# Reading a nanobody interface on a Mesonia DUF4890 protein

A proline, with its rigid ring and no backbone NH, sits at the start of a helix rich in lysine and arginine. It belongs to our target, a DUF4890 domain-containing protein from Mesonia, and the binder facing it is a nanobody. All structures and effects here come from comparing predicted interfaces, and none is measured.

Target sequence: MKKIILLLIAVFTFQLGQSQYRTDLAEASPRMEARADKQAKKLTKKLALNGEQPLLVKNKLTEFYVKRQEVIDADLSKEEKKKQIKALEINKLKEMRDILTQPQYDQLLKVEREMRQKRLEKRKSKMKAKKH

Starting nanobody: QVQLQESGGGLVQPGGSLRLSCSASGSISSIDVLGWYRQALGKQRELVANISSSGSIYYIDSVKGRFTISRDNAKNMVYLQMNSLKPEDTAVYFCNAYEVTLRGDIEEYDYWGQGTQVTVSS

Backbone model:
């Protein structure tokens, strides 16, 4: 399975390069954890998360951002990167089923659709969002 | 707007030490990660170290054990203690502030200082 093979770029974790890649993933972790934390706080409010759910969601989002960065950094074509990132997004939603109640999951799907629509609109109308 | 000002660069001999400081002015309460990057002549800017508001720290391998990043949250300062300096550490060092905001969706912002030169000459 292509997705499993590239997500299991943990294959690199099987060799001595494993500690270097794991170190690189951990080394990028502060920015990715910060992004995951903000997204988890947004979802906590929108989905009315409670108990351990906010932490579990943050952890899954952190894993997603780490794996997504690995795909971005890989020596792959742009089209293959898009394909694998889409697969990671699908897997993220599947893992959320184990954390969320059905009503929360249904709301998540609605939130994800709305966020995708807003990103598409911003891309079409705005040019430079990240220059300082 | 966040404005960053580096200081503490200079010329040192191999094996020497320098302490870089970065002060921030403006609205810094929302900054999630502070860090140091460097750019050697003819090369791309590379991350050196960063530190989150929760205390998570990262170093690139070439500086581990020699450099220490720290943050003073009360003063919104970040420091880079650079020990056992080598000629390959010669670069312009930049302070970076990273902010993640929610405005309908996740947005990321990077703020940069103007840089301070570190030169390690043999």
């Amino acid at each position: 399975m292509k997705k499993i093979i590239l997500l299991l770029i943990a294959v690199f974790t099987f060799q001595l390069g494993q500690s270097q890649y794991r170190t690189d993933l951990a080394e990028a972790s502060p920015r990715m954890e910060a992004r995951a934390d903000k997204q988890a706080k947004k979802l906590t409010k929108k989905l009315a998360l409670n108990g351990e759910q906010p932490l579990l969601v943050k952890n899954k989002l952190t894993e997603f951002y780490v794996k997504r960065q690995e795909v971005i950094d890989a020596d792959l074509s742009k089209e293959e990167k898009k394909k694998q990132i889409k697969a990671l997004e699908i897997n993220k939603l599947k893992e959320m089923r184990d954390i969320l109640t059905q009503p929360q999951y249904d709301q998540l799907l609605k939130v994800e659709r709305e966020m995708r629509q807003k990103r598409l609109e911003k891309r079409k109308s705005k040019m430079k969002a990240k220059k300082h | 707007q966040v404005q960053l000002q580096e200081s503490g660069g200079g010329l040192v001999q191999p094996g020497g030490s320098l302490r870089l400081s970065c002060s921030a002015s403006g609205s810094i309460s929302s900054i999630d990660v502070l860090g140091w990057y460097r750019q050697a002549l003819g090369k791309q800017r590379e991350l050196v170290a960063n530190i989150s508001s929760s205390g998570s720290i990262y170093y690139i391998d070439s500086v581990k054990g020699r450099f220490t990043i720290s943050r003073d949250n009360a003063k919104n300062m970040v420091y880079l203690q650079m020990n056992s300096l080598k000629p390959e550490d010669t670069a312009v060092y930049f302070c970076n502030a990273y902010e993640v905001t929610l405005r309908g969706d996740i947005e990321e912002y990077d703020y940069w200082g103007q840089g301070t030169q570190v030169t390690v000459s043999s």

Numbering runs sequentially along each chain, without an antibody scheme. At the start, the nanobody's CDR1 and CDR2 loops gather around target Pro30, while CDR3 follows the helix and reaches across to target Arg119 and Lys122. Each step edits the nanobody and is compared with the reference, the best design so far.

## CDR2 and CDR3 along the target helix

What happens with Ser52Trp in CDR2 and Val100Asp in CDR3? The pair is computed to be strongly unfavorable, and no reliable binding pose emerges. Ser52 only grazes target Pro30, whereas Val100 rests against target Ala34, Arg35 and Lys38. A bulky tryptophan may not fit, or aspartate may be a poor substitute for nonpolar packing, even among positive charges.

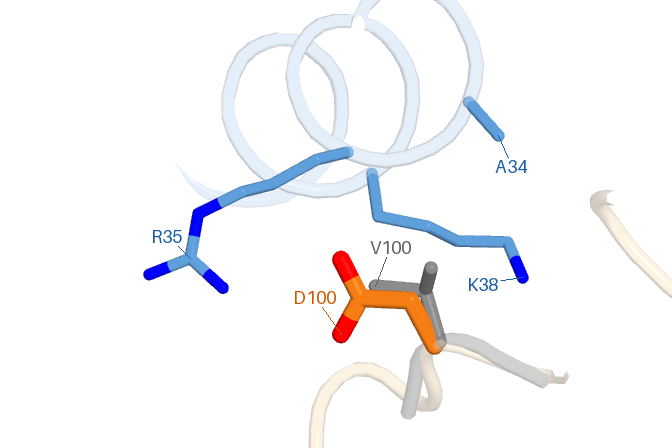
Val100Asp is overlaid on the earlier pose beside target Ala34, Arg35 and Lys38, with the old side chain gray, the new one orange and the target blue. These views use one predicted model apiece and draw its polar contacts as dashes; the discussion ignores those that don't recur across predictions.

How does Ser56Arg/Gly104Pro fare? It is computed to be highly favorable and becomes the reference. Ser56 offered a hydrogen bond to target Glu33; arginine forms a salt bridge there, lies against Pro30 and bonds to the backbone of Ala28. In CDR3, Pro104 trades glycine's backbone bond to target Lys42 for packing against Met115, Lys118 and Arg119. The pose also shifts, so neither edit can claim the gain alone.

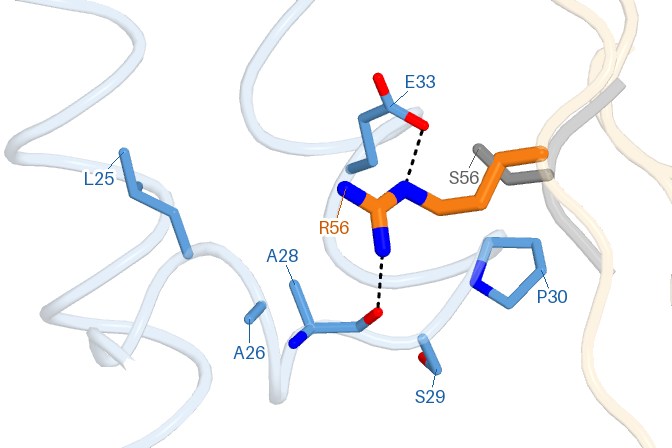
Ser56Arg is shown with target Ala28, Pro30 and Glu33.

What about Ser54Asp/Arg56Gly/Tyr98Phe? The change is computed to be very unfavorable. Neither Asp54 nor Gly56 keeps steady contact, while Phe98 in CDR3 leans on target Arg31 as tyrosine did. Losing arginine's contacts is a plausible cause, and an aspartate near target Glu33 may add repulsion.

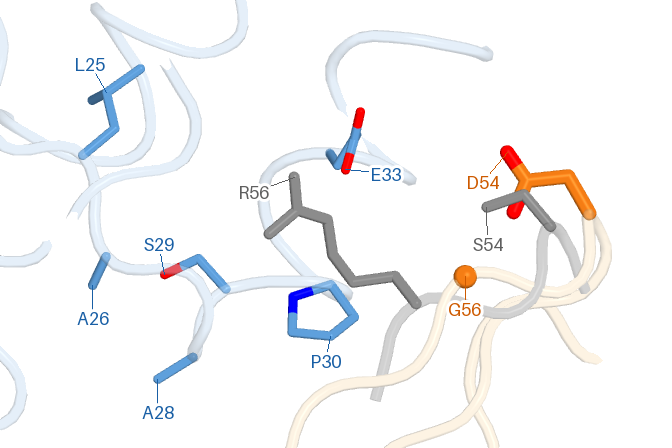
Arg56Gly and Ser54Asp appear near target Ala28, Pro30 and Glu33.

And if the edits are Arg56Gly/Tyr58Asp? This too is computed to be strongly unfavorable. Gly56 merely brushes target Pro30, with no bond to Ala28 or Glu33. Asp58 still meets the proline, but probably covers it less well than an aromatic ring does.

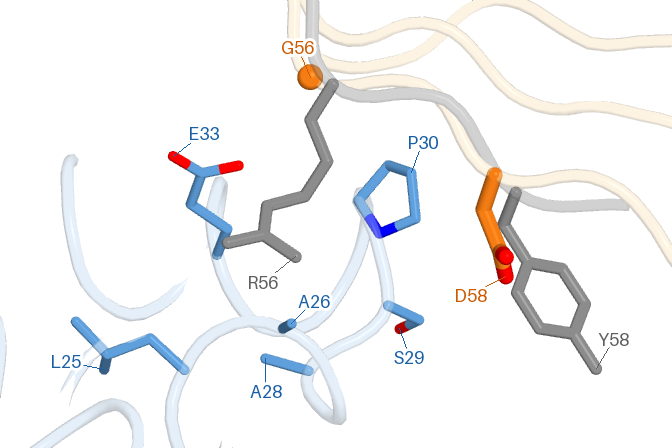
Arg56Gly and Tyr58Asp are drawn with target Ala28, Pro30 and Glu33.

## The basic residues and the proline ring

What follows from Ile57Ala/Leu102Ile/Asp110Asn? The combination is computed to be unfavorable by a wide margin. Position 57 hardly meets the target either way, and Ile102 keeps leucine's packing on target Lys38 and Gln39 while adding Lys42. The clearest loss is at the end of CDR3, where neutral Asn110 cannot keep aspartate's salt bridge to target Arg31. That lost charge pair is the likeliest explanation.

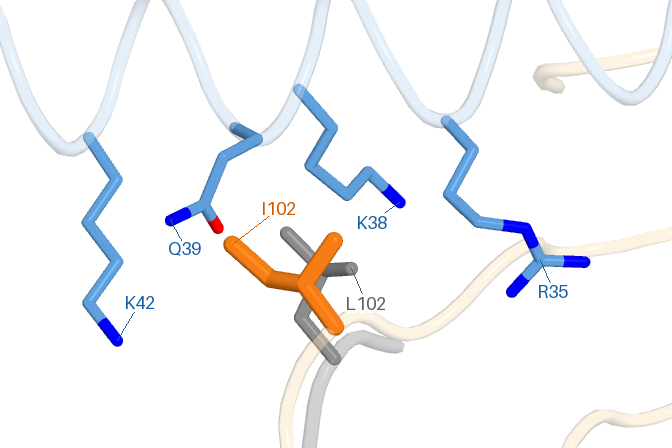
Leu102Ile is shown beside target Lys38, Gln39 and Lys42.

How does the interface respond to Asn50Ile/Tyr98Ala? The result is computed to be heavily unfavorable, with no dependable pose. In the reference, Asn50 of CDR2 sits against target Pro30 and Tyr98 against Arg31. Alanine removes a broad ring and isoleucine introduces a branch close to the backbone, so either could spoil the fit.

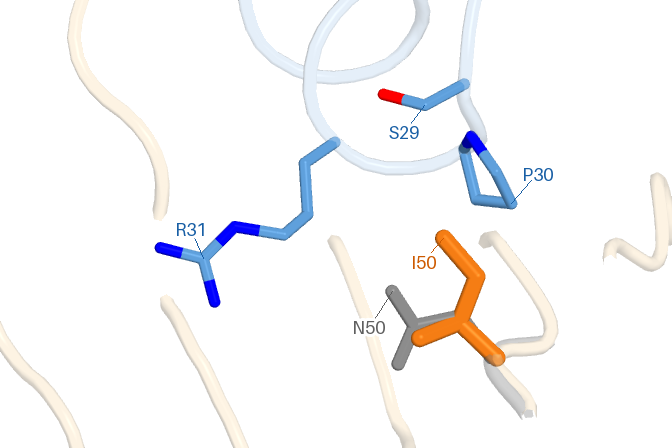
Asn50Ile is overlaid on the earlier pose near target Ser29, Pro30 and Arg31.

What does Pro104Gly/Asp105Tyr do in CDR3? It is computed to be unfavorable. Tyr105 spreads over target Lys118, Arg119 and Lys122, where aspartate packed only against the last. Gly104, however, keeps just faint contact with the Met115 patch that proline covered. Proline's packing or stiffness, perhaps with aspartate's charge, seems to outweigh the added ring.

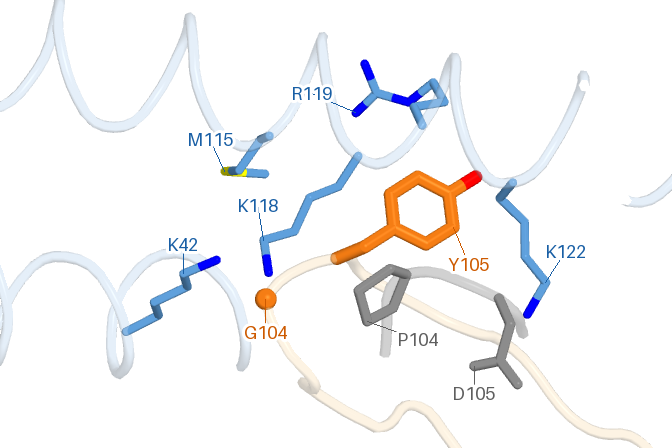
Pro104Gly and Asp105Tyr are shown with target Met115, Lys118, Arg119 and Lys122, the old binder overlaid on the new pose.

Where does Ile51Val/Tyr58His/Thr101Val lead? The set is computed to be favorable, and all three edits pass into the reference. His58 lies against target Pro30 as tyrosine did, Val51 just grazes it, and position 101 stays out of steady contact. These local changes explain little. Nearby, though, the nanobody's Ser52 settles onto the proline, and both it and Ser54 gain hydrogen bonds to target Glu33, suggesting a better seated CDR2.

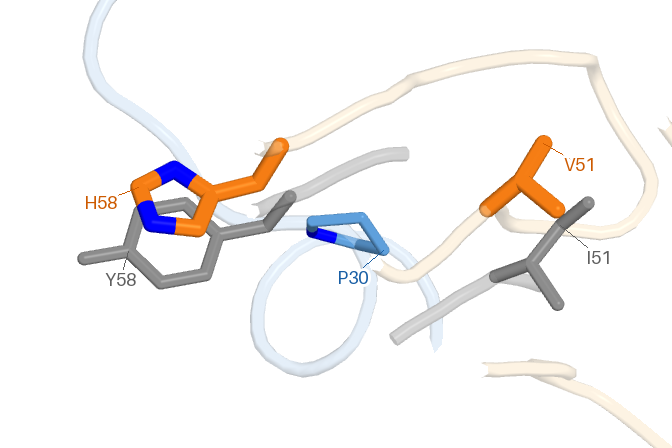
Tyr58His and Ile51Val appear beside target Pro30.

## Side chains facing the helix

What is the effect of Ser52Ala/Leu102Met? It is computed to be about neutral, so the reference stays. Ala52 gives up the hydrogen bond to target Glu33 but still touches Pro30. Met102, flexible and nonpolar, covers target Lys38, Gln39 and Lys42 just as leucine does. Packing appears to matter more here than the serine hydroxyl.

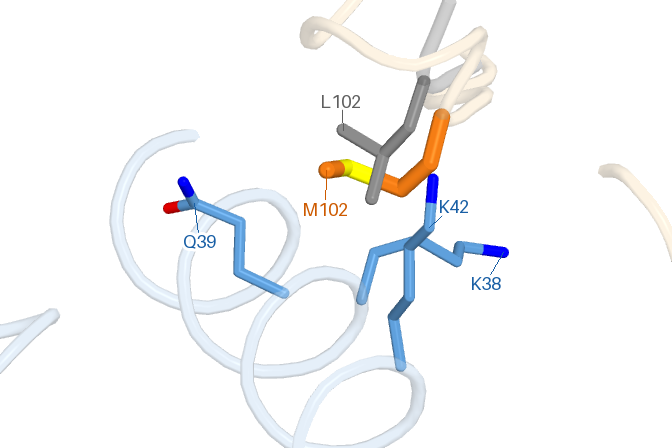
Leu102Met is drawn against target Lys38, Gln39 and Lys42.

How do the charges of Tyr98Asp/Asp105Lys play out? They are computed to be strongly unfavorable. Asp98 gains a salt bridge to target Arg31, but loses tyrosine's packing there and its hydrogen bond to Arg35. Asp105 pairs with target Arg119 in the current reference, whereas Lys105 has no steady contact, plausibly because like charges repel. A new salt bridge does not guarantee a better interface.

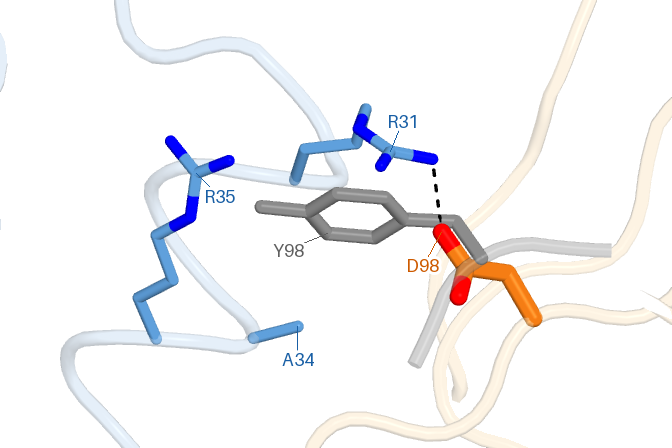
Tyr98Asp is shown with target Arg31, Ala34 and Arg35.

What comes of Asn50Tyr/Pro104Ala? The pair is computed to be markedly unfavorable. Tyr50 still meets target Pro30, but the nanobody's Ser52 loses its hold on Pro30 and Glu33, as though the larger ring displaced it. Ala104 keeps target Lys118 and lets go of Met115. Either end of the interface could account for the decline.

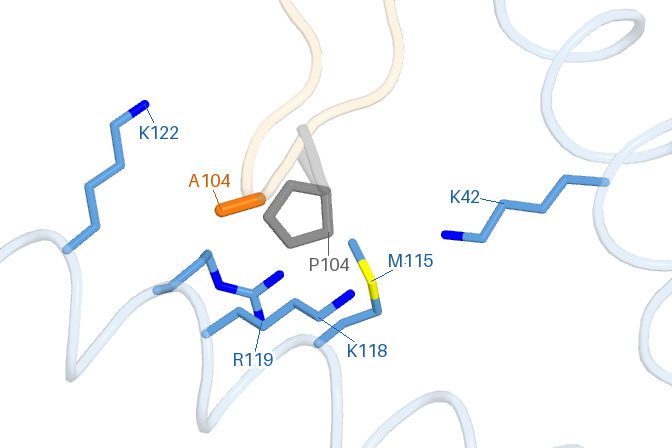
Pro104Ala appears near target Met115, Lys118 and Arg119.

What about Ser54Ile/Val100Asn/Glu108Leu? This step is computed to be very unfavorable and yields no trustworthy pose. The edits remove the groups that hydrogen-bond to target Glu33 and form a salt bridge with Arg35. They also put a polar amide where valine packs beside target Ala34. Together with the earlier aspartate, this hints that position 100 prefers a nonpolar side chain, though neither edit stands alone.

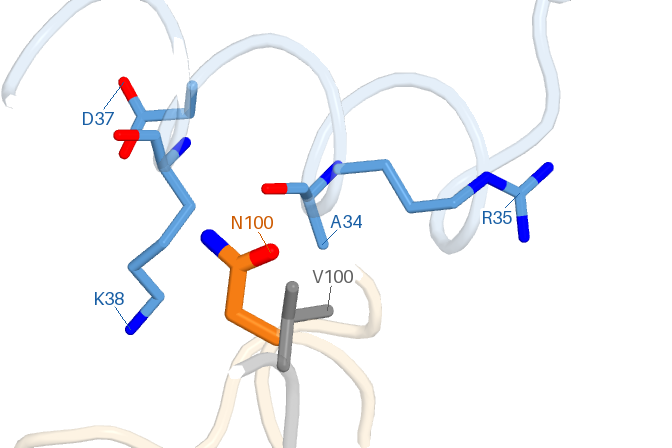
Val100Asn is overlaid on the earlier pose beside target Ala34, Arg35 and Lys38.

## The proline patch and its neighbors

How does Arg56Gly/Tyr98Phe/Ile106Pro compare? It is computed to be far less favorable than the reference. Arg56 by now bonds to the backbone of target Leu25 as well as Ala28, while glycine only skims Pro30 and Glu33. Phe98 lacks the hydroxyl that bonds to target Arg35. In CDR3, Pro106 loses isoleucine's packing on target Arg35 and Gln39 and scarcely reaches Tyr65. Each edit gives something up, so the cost may be shared.

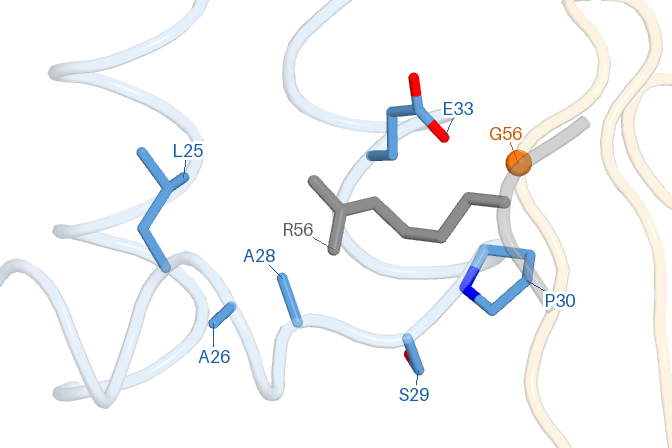
Arg56Gly is drawn with target Leu25, Ala28, Pro30 and Glu33.

What happens when Asn50Ile is paired with Tyr98Asp? The outcome is computed to be strongly unfavorable, and the complex cannot be placed with confidence. The side chains facing target Pro30 and Arg31 both change. Asp98 allowed a pose earlier, whereas neither design with Ile50 does, which casts suspicion on the isoleucine without isolating it.

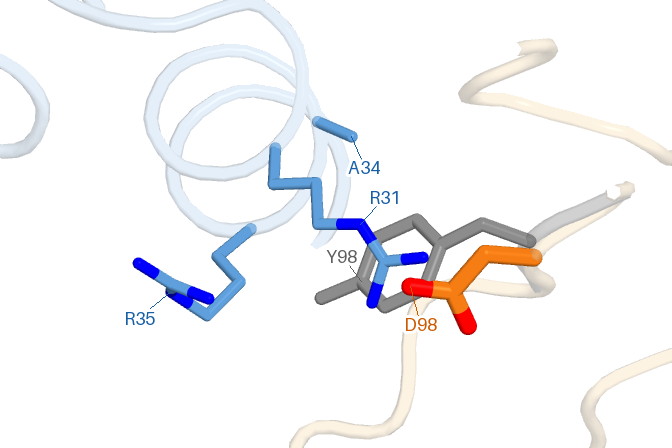
Tyr98Asp is overlaid on the earlier pose near target Arg31, Ala34 and Arg35.

What does Ser54Val/Arg56Val do to CDR2? It is computed to make little difference, and the reference is kept. Val54 loses serine's hydrogen bond to target Glu33. Val56 gives up arginine's salt bridge and backbone bonds, yet still presses against target Pro30 and Glu33. Set beside the glycine designs, this suggests that covering the surface matters more at position 56 than carrying a charge.

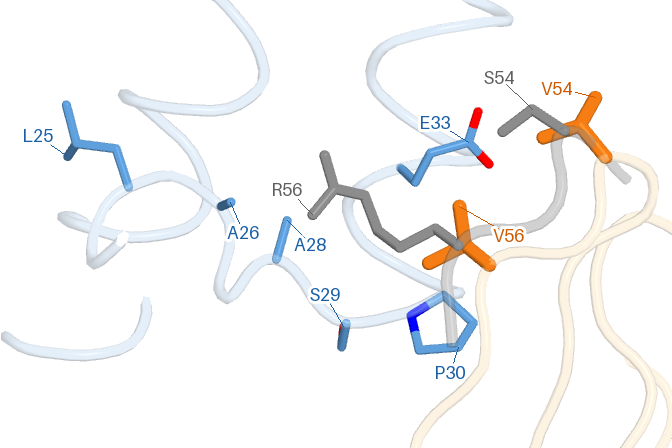
Arg56Val and Ser54Val are shown near target Ala28, Pro30 and Glu33.

How does Asp32His/Asn50Trp/Asp105Gln turn out? It is computed to be heavily unfavorable, leaving no credible pose. Asp32 in CDR1 pairs with target Lys38, and Asp105 with Arg119, and both replacements remove the negative charge. Tryptophan also brings considerable bulk to the spot beside target Pro30. Lost attraction and crowding are both plausible causes.

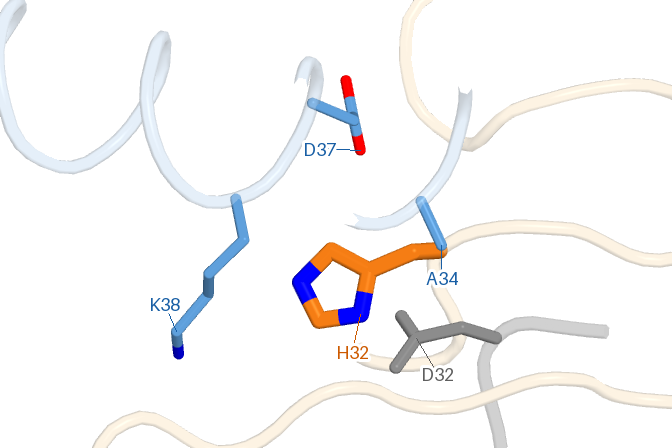
Asp32His is drawn beside target Ala34, Asp37 and Lys38.

## The whole interface

The best design carries Ile51Val/Ser56Arg/Tyr58His/Thr101Val/Gly104Pro. It is computed to be much more favorable than the start, with a moderately confident predicted interface.

Final nanobody: QVQLQESGGGLVQPGGSLRLSCSASGSISSIDVLGWYRQALGKQRELVANVSSSGRIHYIDSVKGRFTISRDNAKNMVYLQMNSLKPEDTAVYFCNAYEVVLRPDIEEYDYWGQGTQVTVSS

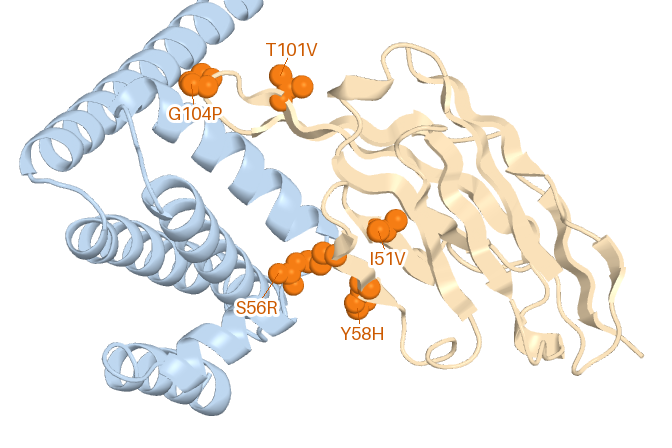
The final complex shows the target in pale blue and the nanobody in pale orange, with side chains changed from the start as orange spheres.

What, then, does this target want? Because the edits come in groups, preferences at single positions are inferences. Around target Pro30 and Glu33, the predictions favor close cover: nanobody Asn50, a small residue at 52, histidine at 58, and arginine or valine at 56. The serine hydrogen bonds from 52 and 54 appear dispensable.

Along the helix, they favor Tyr98 against target Arg31 and Arg35, with nonpolar side chains over Ala34 and the long stems of the polar residues: Val100, leucine or methionine at 102, and Ile106. Pro104 suits the patch at target Met115 and Lys118. Acidic nanobody residues complete the modelled interface, pairing Asp32 with target Lys38, Asp105 with Arg119, Glu107 with Lys122, Glu108 with Arg35 and Asp110 with Arg31.

The predictions argue against large or branched hydrophobic replacements at 50, tryptophan at 52, glycine at 56, polar residues at 100, and giving up Tyr98, Pro104 or the acidic partners. On this basic surface, they favor negative charge where it leaves the close packing intact.